Q: The target is a TfoX/Sxy family protein from Alphaproteobacteria, possibly one domain of it: MMTSSQTAYADVLERYRELVADTAGEKVKGKASPNTSMNGNMFSFLDKTGTLCIRLSEEDRAAFAADFEAGPVVQYGAVMKEYVSVPLQVLADPDALGGWFARSLAHAQSLPAKATRKK
The binder is a nanobody, and both chains are numbered sequentially. Its starting sequence: QVQLQESGGGLVQAGGSLRLSCAASGHTFSIYGMGWFRQAPGKEREFVGAIDWDGDETSYADSVKDRFTISRDNAKNTVYLEMNNLKPEDTAVYYCAAGRGDIPYLLFRDNYDYWGQGTQVTVSS

Here is the predicted structure of the unmutated complex.
């Protein structure tokens, strides 16, 4: 019997690419670590297990946590404080998913560009 | 194009310290975030830590946090990895890398544009 986890990841990756194209007009970058950036600031990625993680403002993270009990996102042993993991019930709801992804994009658009950052 | 060369590797006893340097040449070093990765035999290249382009933010893998420190000197086009309280499990080839993006972006090895050739660090017990 073929494993469904390999098929599930490929399906999630394709849906992630569609979400990014439809919402941001951007392309997903990376093979092993699919992600999106705006002006040098990463705002979403897909982890190895097929979990979508999105970067949100502090205000939107609080709103997200009120509904979904999100714990800290950790990648390669590093805590990603501005990110939340998107639960399956949101992934299954295109309107909710699109809404949260748009908030993530808007937050990224508000951040100083990394390639031209001056201090 | 940016070219990167690590140095400072070697053999050290457990509990010891070592400082790696990564010298950059070519285009403007100061627009790149820098990362350190390591690869033990038979394992995938793994994240060690990263520092943003002006040195204002850093991030470290949990396995090295509080033992390793990344710093950079943009006037010398060099990034450093100070490694303290070394353990046998720190044995690996250490690579520096340069990429354009913020710290979360730089956690991912396929987001880097340029890589050094690596320097061997061996920690004996």
């Amino acid at each position: 019997m073929m494993t469904s986890s390999q098929t599930a990841y490929a399906d999630v990756l394709e849906r992630y690419r569609e979400l990014v194209a439809d919402t941001a007009g951007e392309k997903v970058k990376g093979k092993a670590s699919p992600n999106t950036s705006m002006n040098g600031n990463m705002f979403s990625f897909l982890d190895k297990t097929g979990t979508l993680c999105i970067r949100l403002s502090e205000e939107d993270r609080a709103a997200f946590a009120a509904d979904f009990e999100a714990g800290p996102v950790v990648q390669y042993g590093a805590v990603m404080k501005e990110y939340v993991s998107v639960p399956l019930q949101v992934l299954a709801d295109p309107d909710a998913l699109g809404g949260w992804f748009a908030r993530s994009l808007a937050h990224a658009q508000s951040l100083p560009a990394k390639a031209t950052r001056k201090k | 194009q940016v070219q990167l060369q690590e140095s400072g590797g070697g053999l050290v006893q457990a509990g010891g310290s070592l400082r790696l340097s990564c010298a950059a040449s070519g285009h403007t070093f100061s627009i790149y975030g820098m990362g350190w990765f390591r690869q033990a035999p038979g394992k995938e290249r793994e994240f060690v830590g990263a520092i943003d382009w002006d040195g204002d933010e850093t991030s470290y893998a949990d396995s090295v946090k509080d033992r390793f420190t990344i710093s950079r000197d943009n006037a010398k086009n060099t990034v450093y990895l100070e490694m303290n309280n070394l353990k046998p499990e720190d044995t690996a080839v250490y690579y520096c890398a340069a990429g354009r993006g913020d710290i979360p972006y730089l956690l991912f090895r396929d987001n880097y544009d340029y890589w050094g050739q690596g320097t061997q660090v061996t920690v004996s017990s």
Structures and binding effects here are all computed predictions, not measurements. The first round makes two substitutions in CDR2, D52W and W53F. How does the pair fare?

A: The pair is predicted to be deleterious, so the parent sequence stays as it was. W53 had lain against the target's R117 and K118, and F53 finds no steady partner. W52 now rests on K114, and the binder's R100 gains a side-chain H-bond to the backbone of T116, but neither offsets the loss. One likely factor is charge: D52W removes an acid from beside a basic stretch of the target. The round cannot say which substitution matters more.

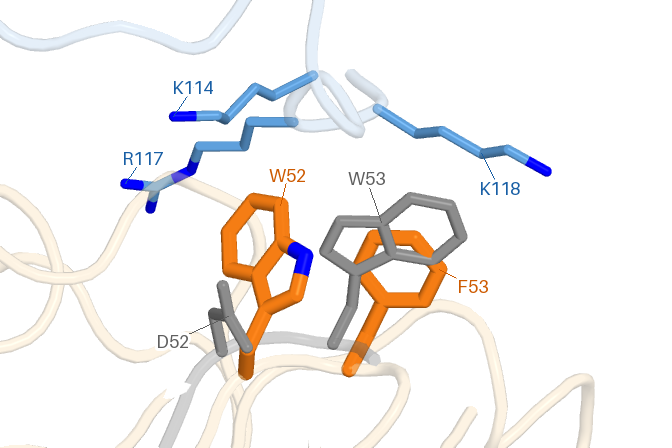
Close-up of D52W and W53F near the target's K114, R117 and K118, with old side chains gray, new ones orange and target residues blue. In every panel, a dashed line is a polar contact in that particular model; a bond that most other predictions lack is treated as absent in the text.

Q: Next is D102N, in CDR3. What does trading the acid for its amide do?

A: It is expected to hurt badly, and D102 stays. In the parent sequence, D102 forms a salt bridge with the target's R55, its side chain H-bonds to the backbone of M42, its own backbone pairs with that of G40, and it touches N41 and K114. With N102 the model settles on no reliable binding arrangement, so there are no new contacts to compare. Asparagine is about the same size but uncharged, which suggests that the negative charge facing R55 matters.

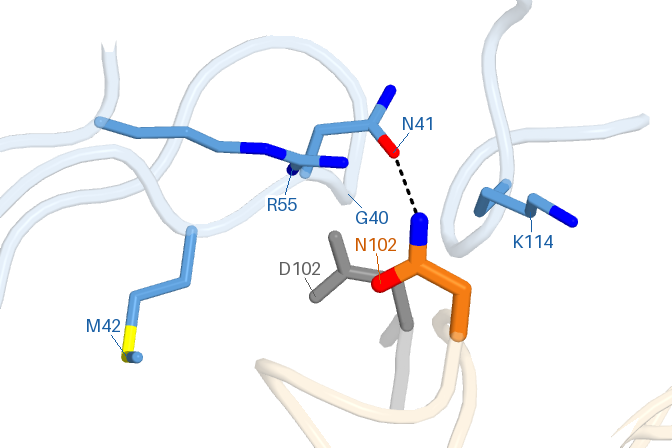
Close-up of D102N with the target's G40, N41, M42, R55 and K114.

Q: And D102S, at the same position?

A: This is also far inferior by the score, and the parent sequence is kept. Once more the complex is not predicted with confidence. Serine is polar but smaller and uncharged, so it cannot replace the salt bridge to R55, a plausible reason for the large drop.

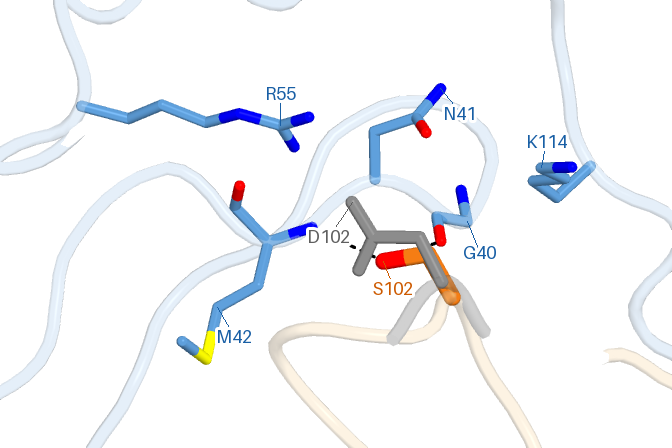
Close-up of D102S with the target's G40, N41, M42, R55 and K114.

Q: Y105W swaps one aromatic residue for another in CDR3. Is that tolerated?

A: No, the prediction is strongly deleterious, and Y105 remains. Y105 sits against N35 and M42 on the target's strands. The model finds no dependable placement for the tryptophan variant. The larger side chain may not fit where tyrosine did, though without a trustworthy pose that is only an inference.

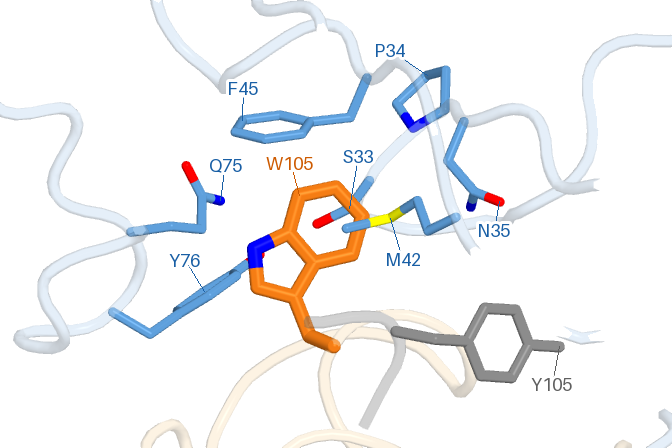
Close-up of Y105W with target residues including N35, M42, F45 and Y76.

Q: G101L puts a side chain where CDR3 had none. What follows?

A: By the score, the variant is much inferior, and G101 is retained. The glycine lies only loosely near the target's G40 and K114, so little direct contact was at stake. Even so, the predicted complex loses its definition. Leucine's added bulk, right beside D102, is the likeliest problem.

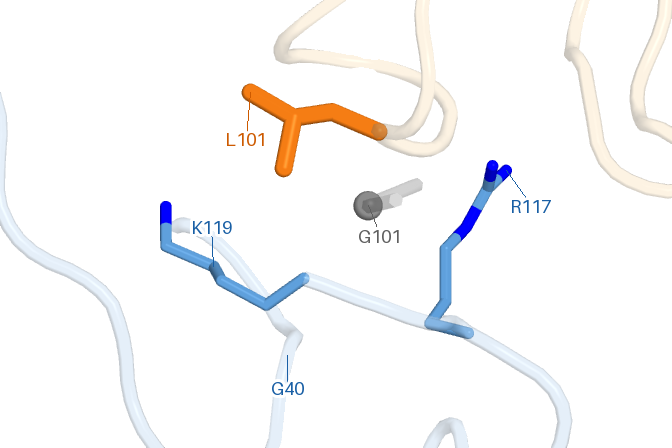
Close-up of G101L with the target's G40, R117 and K119.

Q: Now D54S in CDR2 is combined with D102F in CDR3. What is the verdict?

A: The double variant is predicted to be strongly deleterious, and neither substitution is carried forward. D54 was only marginally in contact with the target's R117 and K119, whereas D102 held the salt bridge to R55. No trustworthy pose emerges for the pair. Phenylalanine has no charge to offer R55, which fits the other D102 results, but the share due to D54S is unknown.

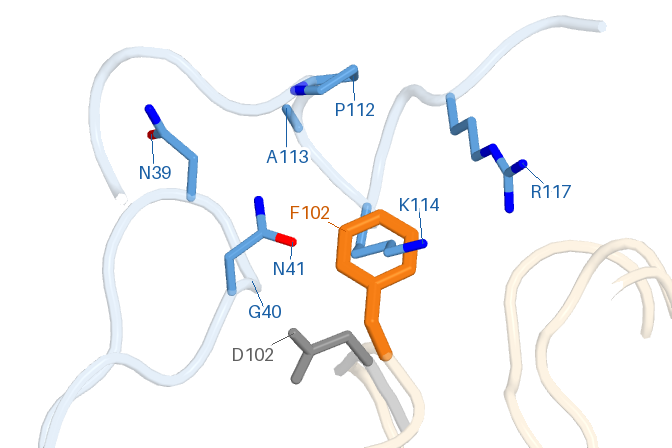
Close-up of D102F, laid onto the earlier design's pose, with target residues including N39, G40, N41 and K114.

Q: Y112I is near the end of CDR3. What does it do?

A: It is predicted to be beneficial, and I112 joins the parent sequence. Neither Y112 nor I112 has a steady contact with the target, so any effect must be indirect. Around it, P104 gains contact with M42, F108 with M80, and Y105 trades M42 for S37. On the other side of the ledger, F47 loses Y76 and D110 loses an H-bond to S33. These mixed changes do not clearly explain the gain.

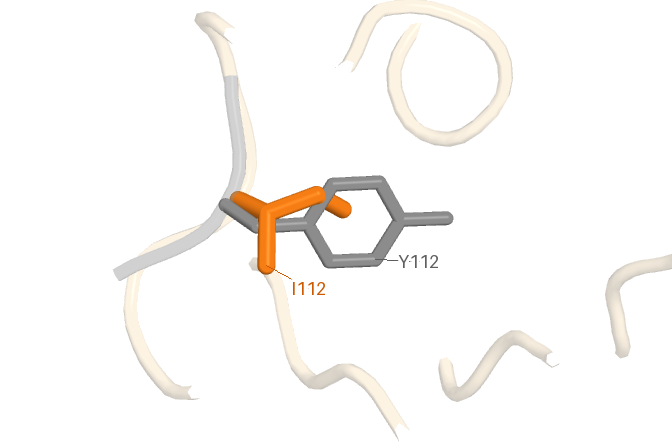
Close-up of Y112I, with no target residue close enough to be drawn.

Q: With I112 in place, L107F enlarges a greasy CDR3 side chain. Does that help?

A: It is expected to hurt, so L107 stays. F107 actually touches more of the target, adding Y76 and A78 to the M80 contact that leucine had. Meanwhile P104 lets go of M42 and F108 of M80. The bigger ring may be displacing its neighbors, making its own extra contact a poor bargain.

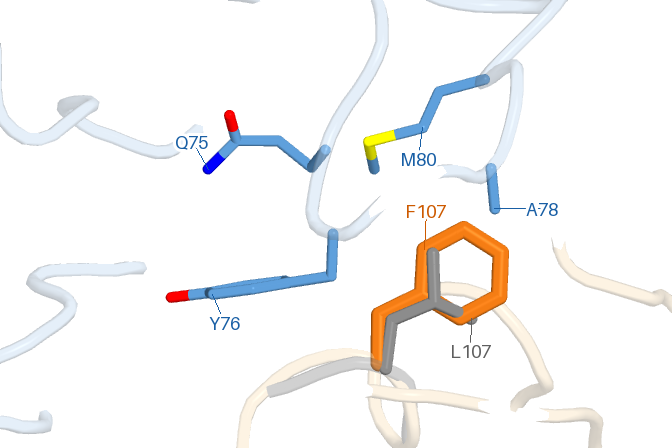
Close-up of L107F with the target's Q75, Y76, A78 and M80.

Q: D102E keeps the negative charge at position 102. Is that enough?

A: Apparently not: the substitution is predicted to be strongly deleterious, and D102 remains. The model again gives no confident arrangement. Glutamate carries the same charge on a longer side chain, so size seems to matter here as well as charge.

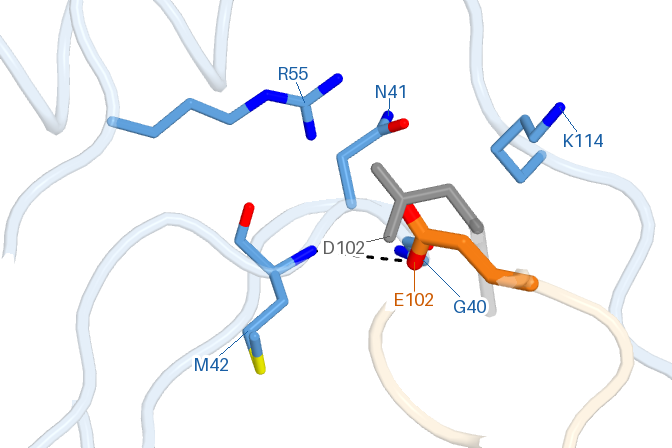
Close-up of D102E with the target's G40, N41, M42, R55 and K114.

Q: W53Q returns to CDR2, this time changing position 53 alone. How does it score?

A: Its predicted effect is neutral, and the parent sequence keeps W53. The tryptophan now has only a light contact with K114. Q53 replaces it with a side-chain H-bond to the backbone of A115, while the binder's R100 ends up close to K118, positive near positive. A polar gain and a charge clash may roughly cancel.

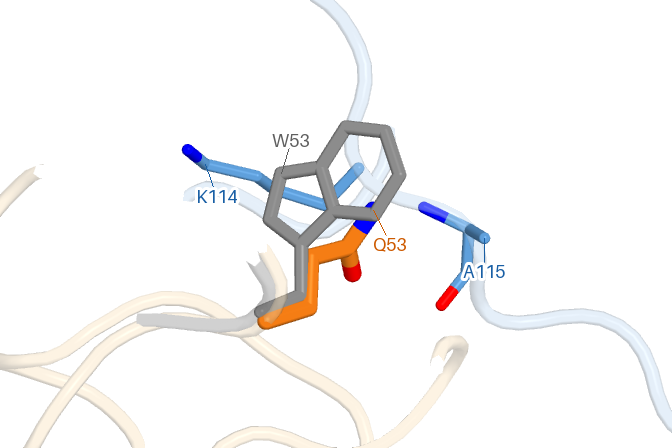
Close-up of W53Q with the target's K114 and A115.

Q: Y105F and L107Y come together in CDR3, one losing a hydroxyl and the other bringing one in. What happens?

A: Together they are far inferior by the score, and both are dropped. In the current parent sequence, Y105 H-bonds to K29 and touches S37, while L107 lies against M80. The variant has no reliable pose. Phenylalanine cannot make tyrosine's hydroxyl H-bond, and tyrosine is bulkier and more polar than leucine, but the round does not separate the two.

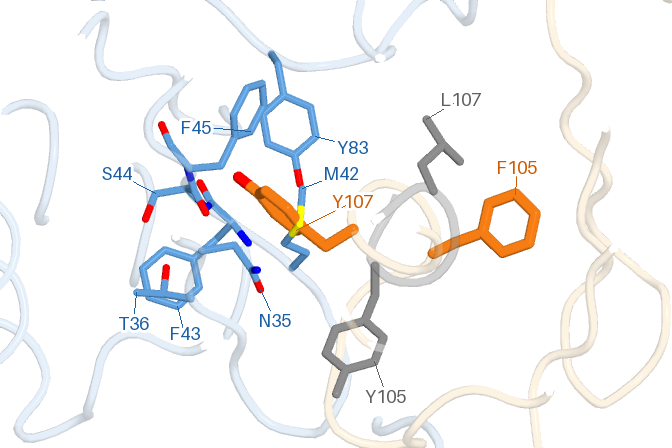
Close-up of Y105F and L107Y, laid onto the earlier design's pose, with target residues including N35, M42, F45 and Y83.

Q: G99A and D110E are another CDR3 pair. What is their effect?

A: The pair is predicted to be beneficial, and A99 and E110 both enter the parent sequence. Position 99 has no steady target contact before or after. E110 keeps everything D110 had: contact with G30 and A32, and side-chain H-bonds to the backbone of K31, A32 and S33. The acid is thus preserved, but the contacts do not explain the improvement, nor show which substitution brings it.

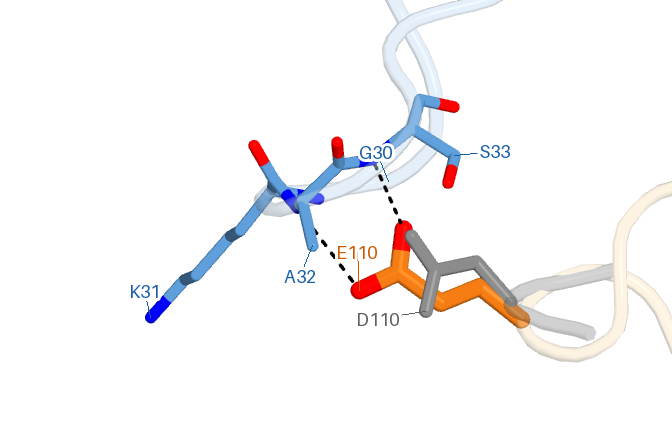
Close-up of D110E with the target's G30, K31, A32 and S33.

Q: P104A is now joined by L107F. Does the combination work?

A: The prediction is deleterious, and P104 and L107 stay. A104 keeps M42 but loses Y83, as expected of a smaller side chain, while F107 touches the same A78 and M80 as leucine. Elsewhere, Y105 exchanges its H-bond to K29 for ones to N35 and S37, F47 gains Y76, and N111 loses its H-bond to N35. L107F also scored worse alone, in an earlier parent sequence, so P104A cannot be blamed by itself.

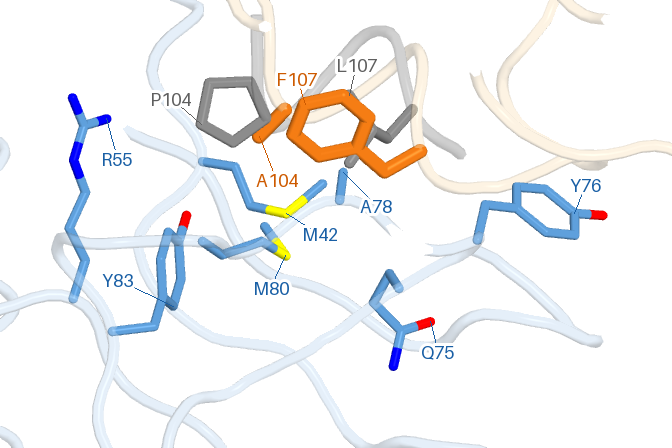
Close-up of P104A and L107F with target residues including M42, A78, M80 and Y83.

Q: L107F appears again, with R109E. What does this pair do?

A: It is expected to hurt a great deal, and the parent sequence is unchanged. F107 keeps the leucine's contacts with A78 and M80, and position 109 has no steady target contact with either residue. F47 gains Y76, while P104 loses M42. Those small shifts do not account for so large a drop, and R109E was not tested alone.

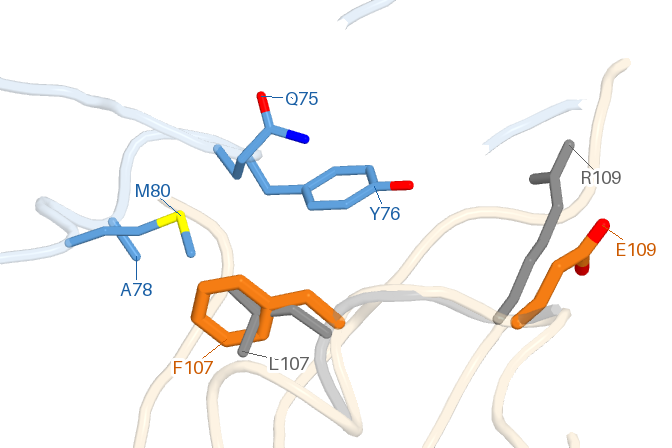
Close-up of L107F and R109E with the target's Q75, Y76, A78 and M80.

Q: R100E reverses a charge in CDR3. Which way does it go?

A: It is superior by the score, and E100 is carried forward. R100 lay against A115; E100 keeps that contact and adds a side-chain H-bond to the backbone of T116. Nearby, G101 now pairs backbone to backbone with K114, and E110 H-bonds to S33, though D102 loses its contact with K114. The target is rich in lysine and arginine here, so an acid probably suits it better than another base.

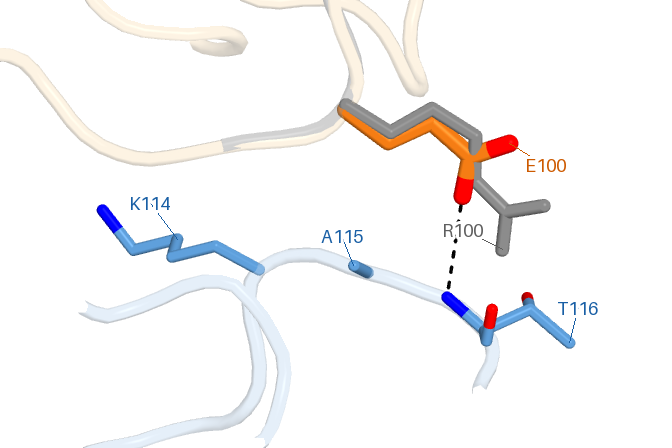
Close-up of R100E with the target's K114, A115 and T116.

Q: G101L is tried again, now with L107V. Does the new background change anything?

A: No, the pair is predicted to be strongly deleterious, and G101 and L107 remain. G101 now has its backbone pairing with K114, and L107 lies loosely near Q75, Y76, A78 and M80. The model loses confidence in the complex, as it did for G101L alone. Bulk at 101 is a reasonable suspect; the effect of the smaller valine stays unresolved.

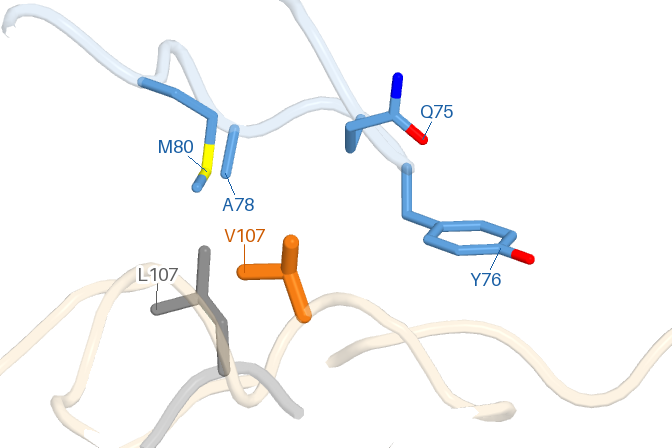
Close-up of L107V with the target's Q75, Y76, A78 and M80.

Q: N111Q lengthens a CDR3 amide. Is the longer version accepted?

A: It is much inferior by the score, so N111 is kept. N111 H-bonds to N35 and touches K29; Q111 meets M42 instead, and the whole binder shifts. That shift costs the backbone pairings of D62 with G77 and G101 with K114, along with E100's contact with A115. The amide is the same, so the extra length is the probable cause.

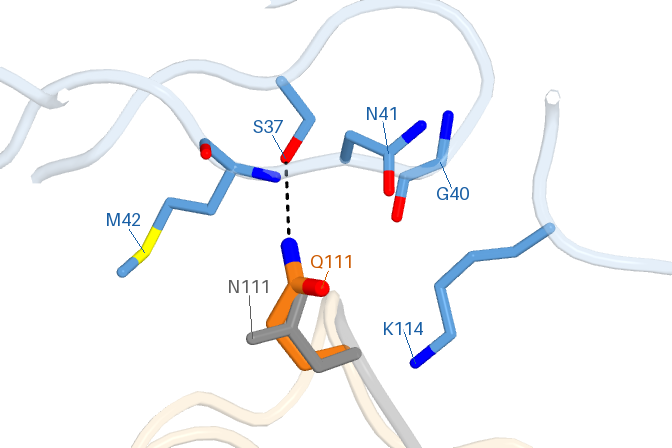
Close-up of N111Q, the old binder laid onto the new pose, with target residues including S37, N41, M42 and K114.

Q: G101E adds an acid near the target's basic residues. Does charge rescue a side chain at 101?

A: It does not: the substitution is predicted to be strongly deleterious, and G101 stays. E101 comes only loosely near R117, and the binder moves. F47 gains contacts with Y76, but W53 loses K114, E100 loses A115, and D102 loses its backbone pairing with G40. As with leucine, size at this position looks like the difficulty, even when the charge is favorable.

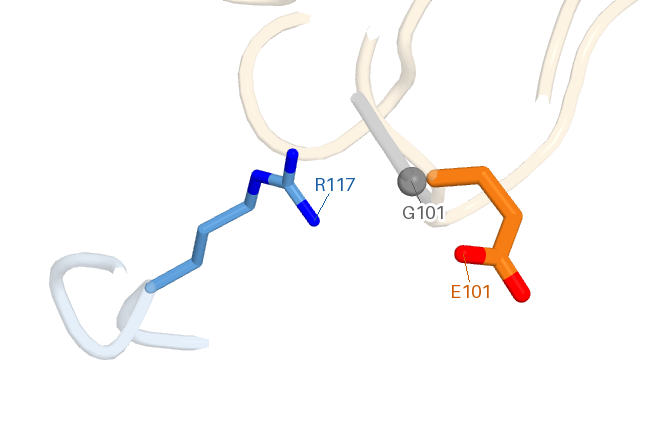
Close-up of G101E, the old binder laid onto the new pose, with the target's R117.

Q: Which sequence is best overall, and what does this target want from a binder?

A: The best is the parent sequence as it stood after R100E, carrying Y112I, G99A, D110E and R100E. It is predicted to be far superior to the start: QVQLQESGGGLVQAGGSLRLSCAASGHTFSIYGMGWFRQAPGKEREFVGAIDWDGDETSYADSVKDRFTISRDNAKNTVYLEMNNLKPEDTAVYYCAAAEGDIPYLLFRENIDYWGQGTQVTVSS

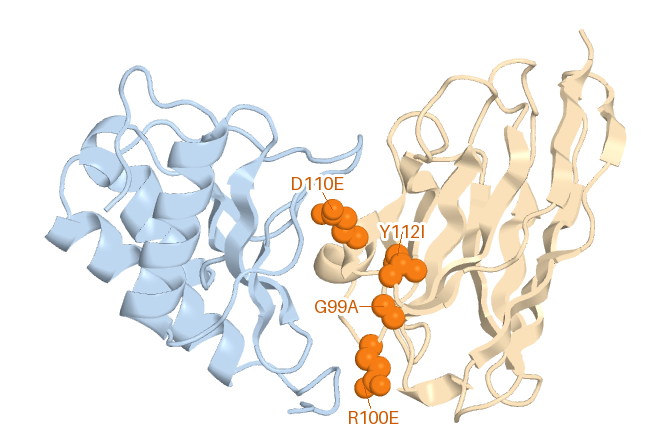
The whole final complex, target pale blue and binder pale orange, with side chains that differ from the start as orange spheres.

The predictions favor a CDR3 anchored by aspartate at 102, facing R55; asparagine, serine and glutamate each fail there. They favor glycine at 101, where both leucine and glutamate score far worse, and asparagine at 111, reaching N35. At 100, an acid beside the basic segment around K114 to K118 is expected to help. An acid at 110 suits the backbone of K31 to S33, though glutamate's advantage over aspartate is unproven because G99A came with it.

Tyrosine at 105 and leucine at 107 are best left alone: tryptophan at 105 and phenylalanine at 107 both score worse, while the other changes there were tested only in pairs. F108 fills a largely greasy patch around M42, F45 and Y76, but was never varied. Position 53 looks tolerant, at least of glutamine. Isoleucine at 112 is favored without touching the target, a reminder that contacts alone do not explain every prediction.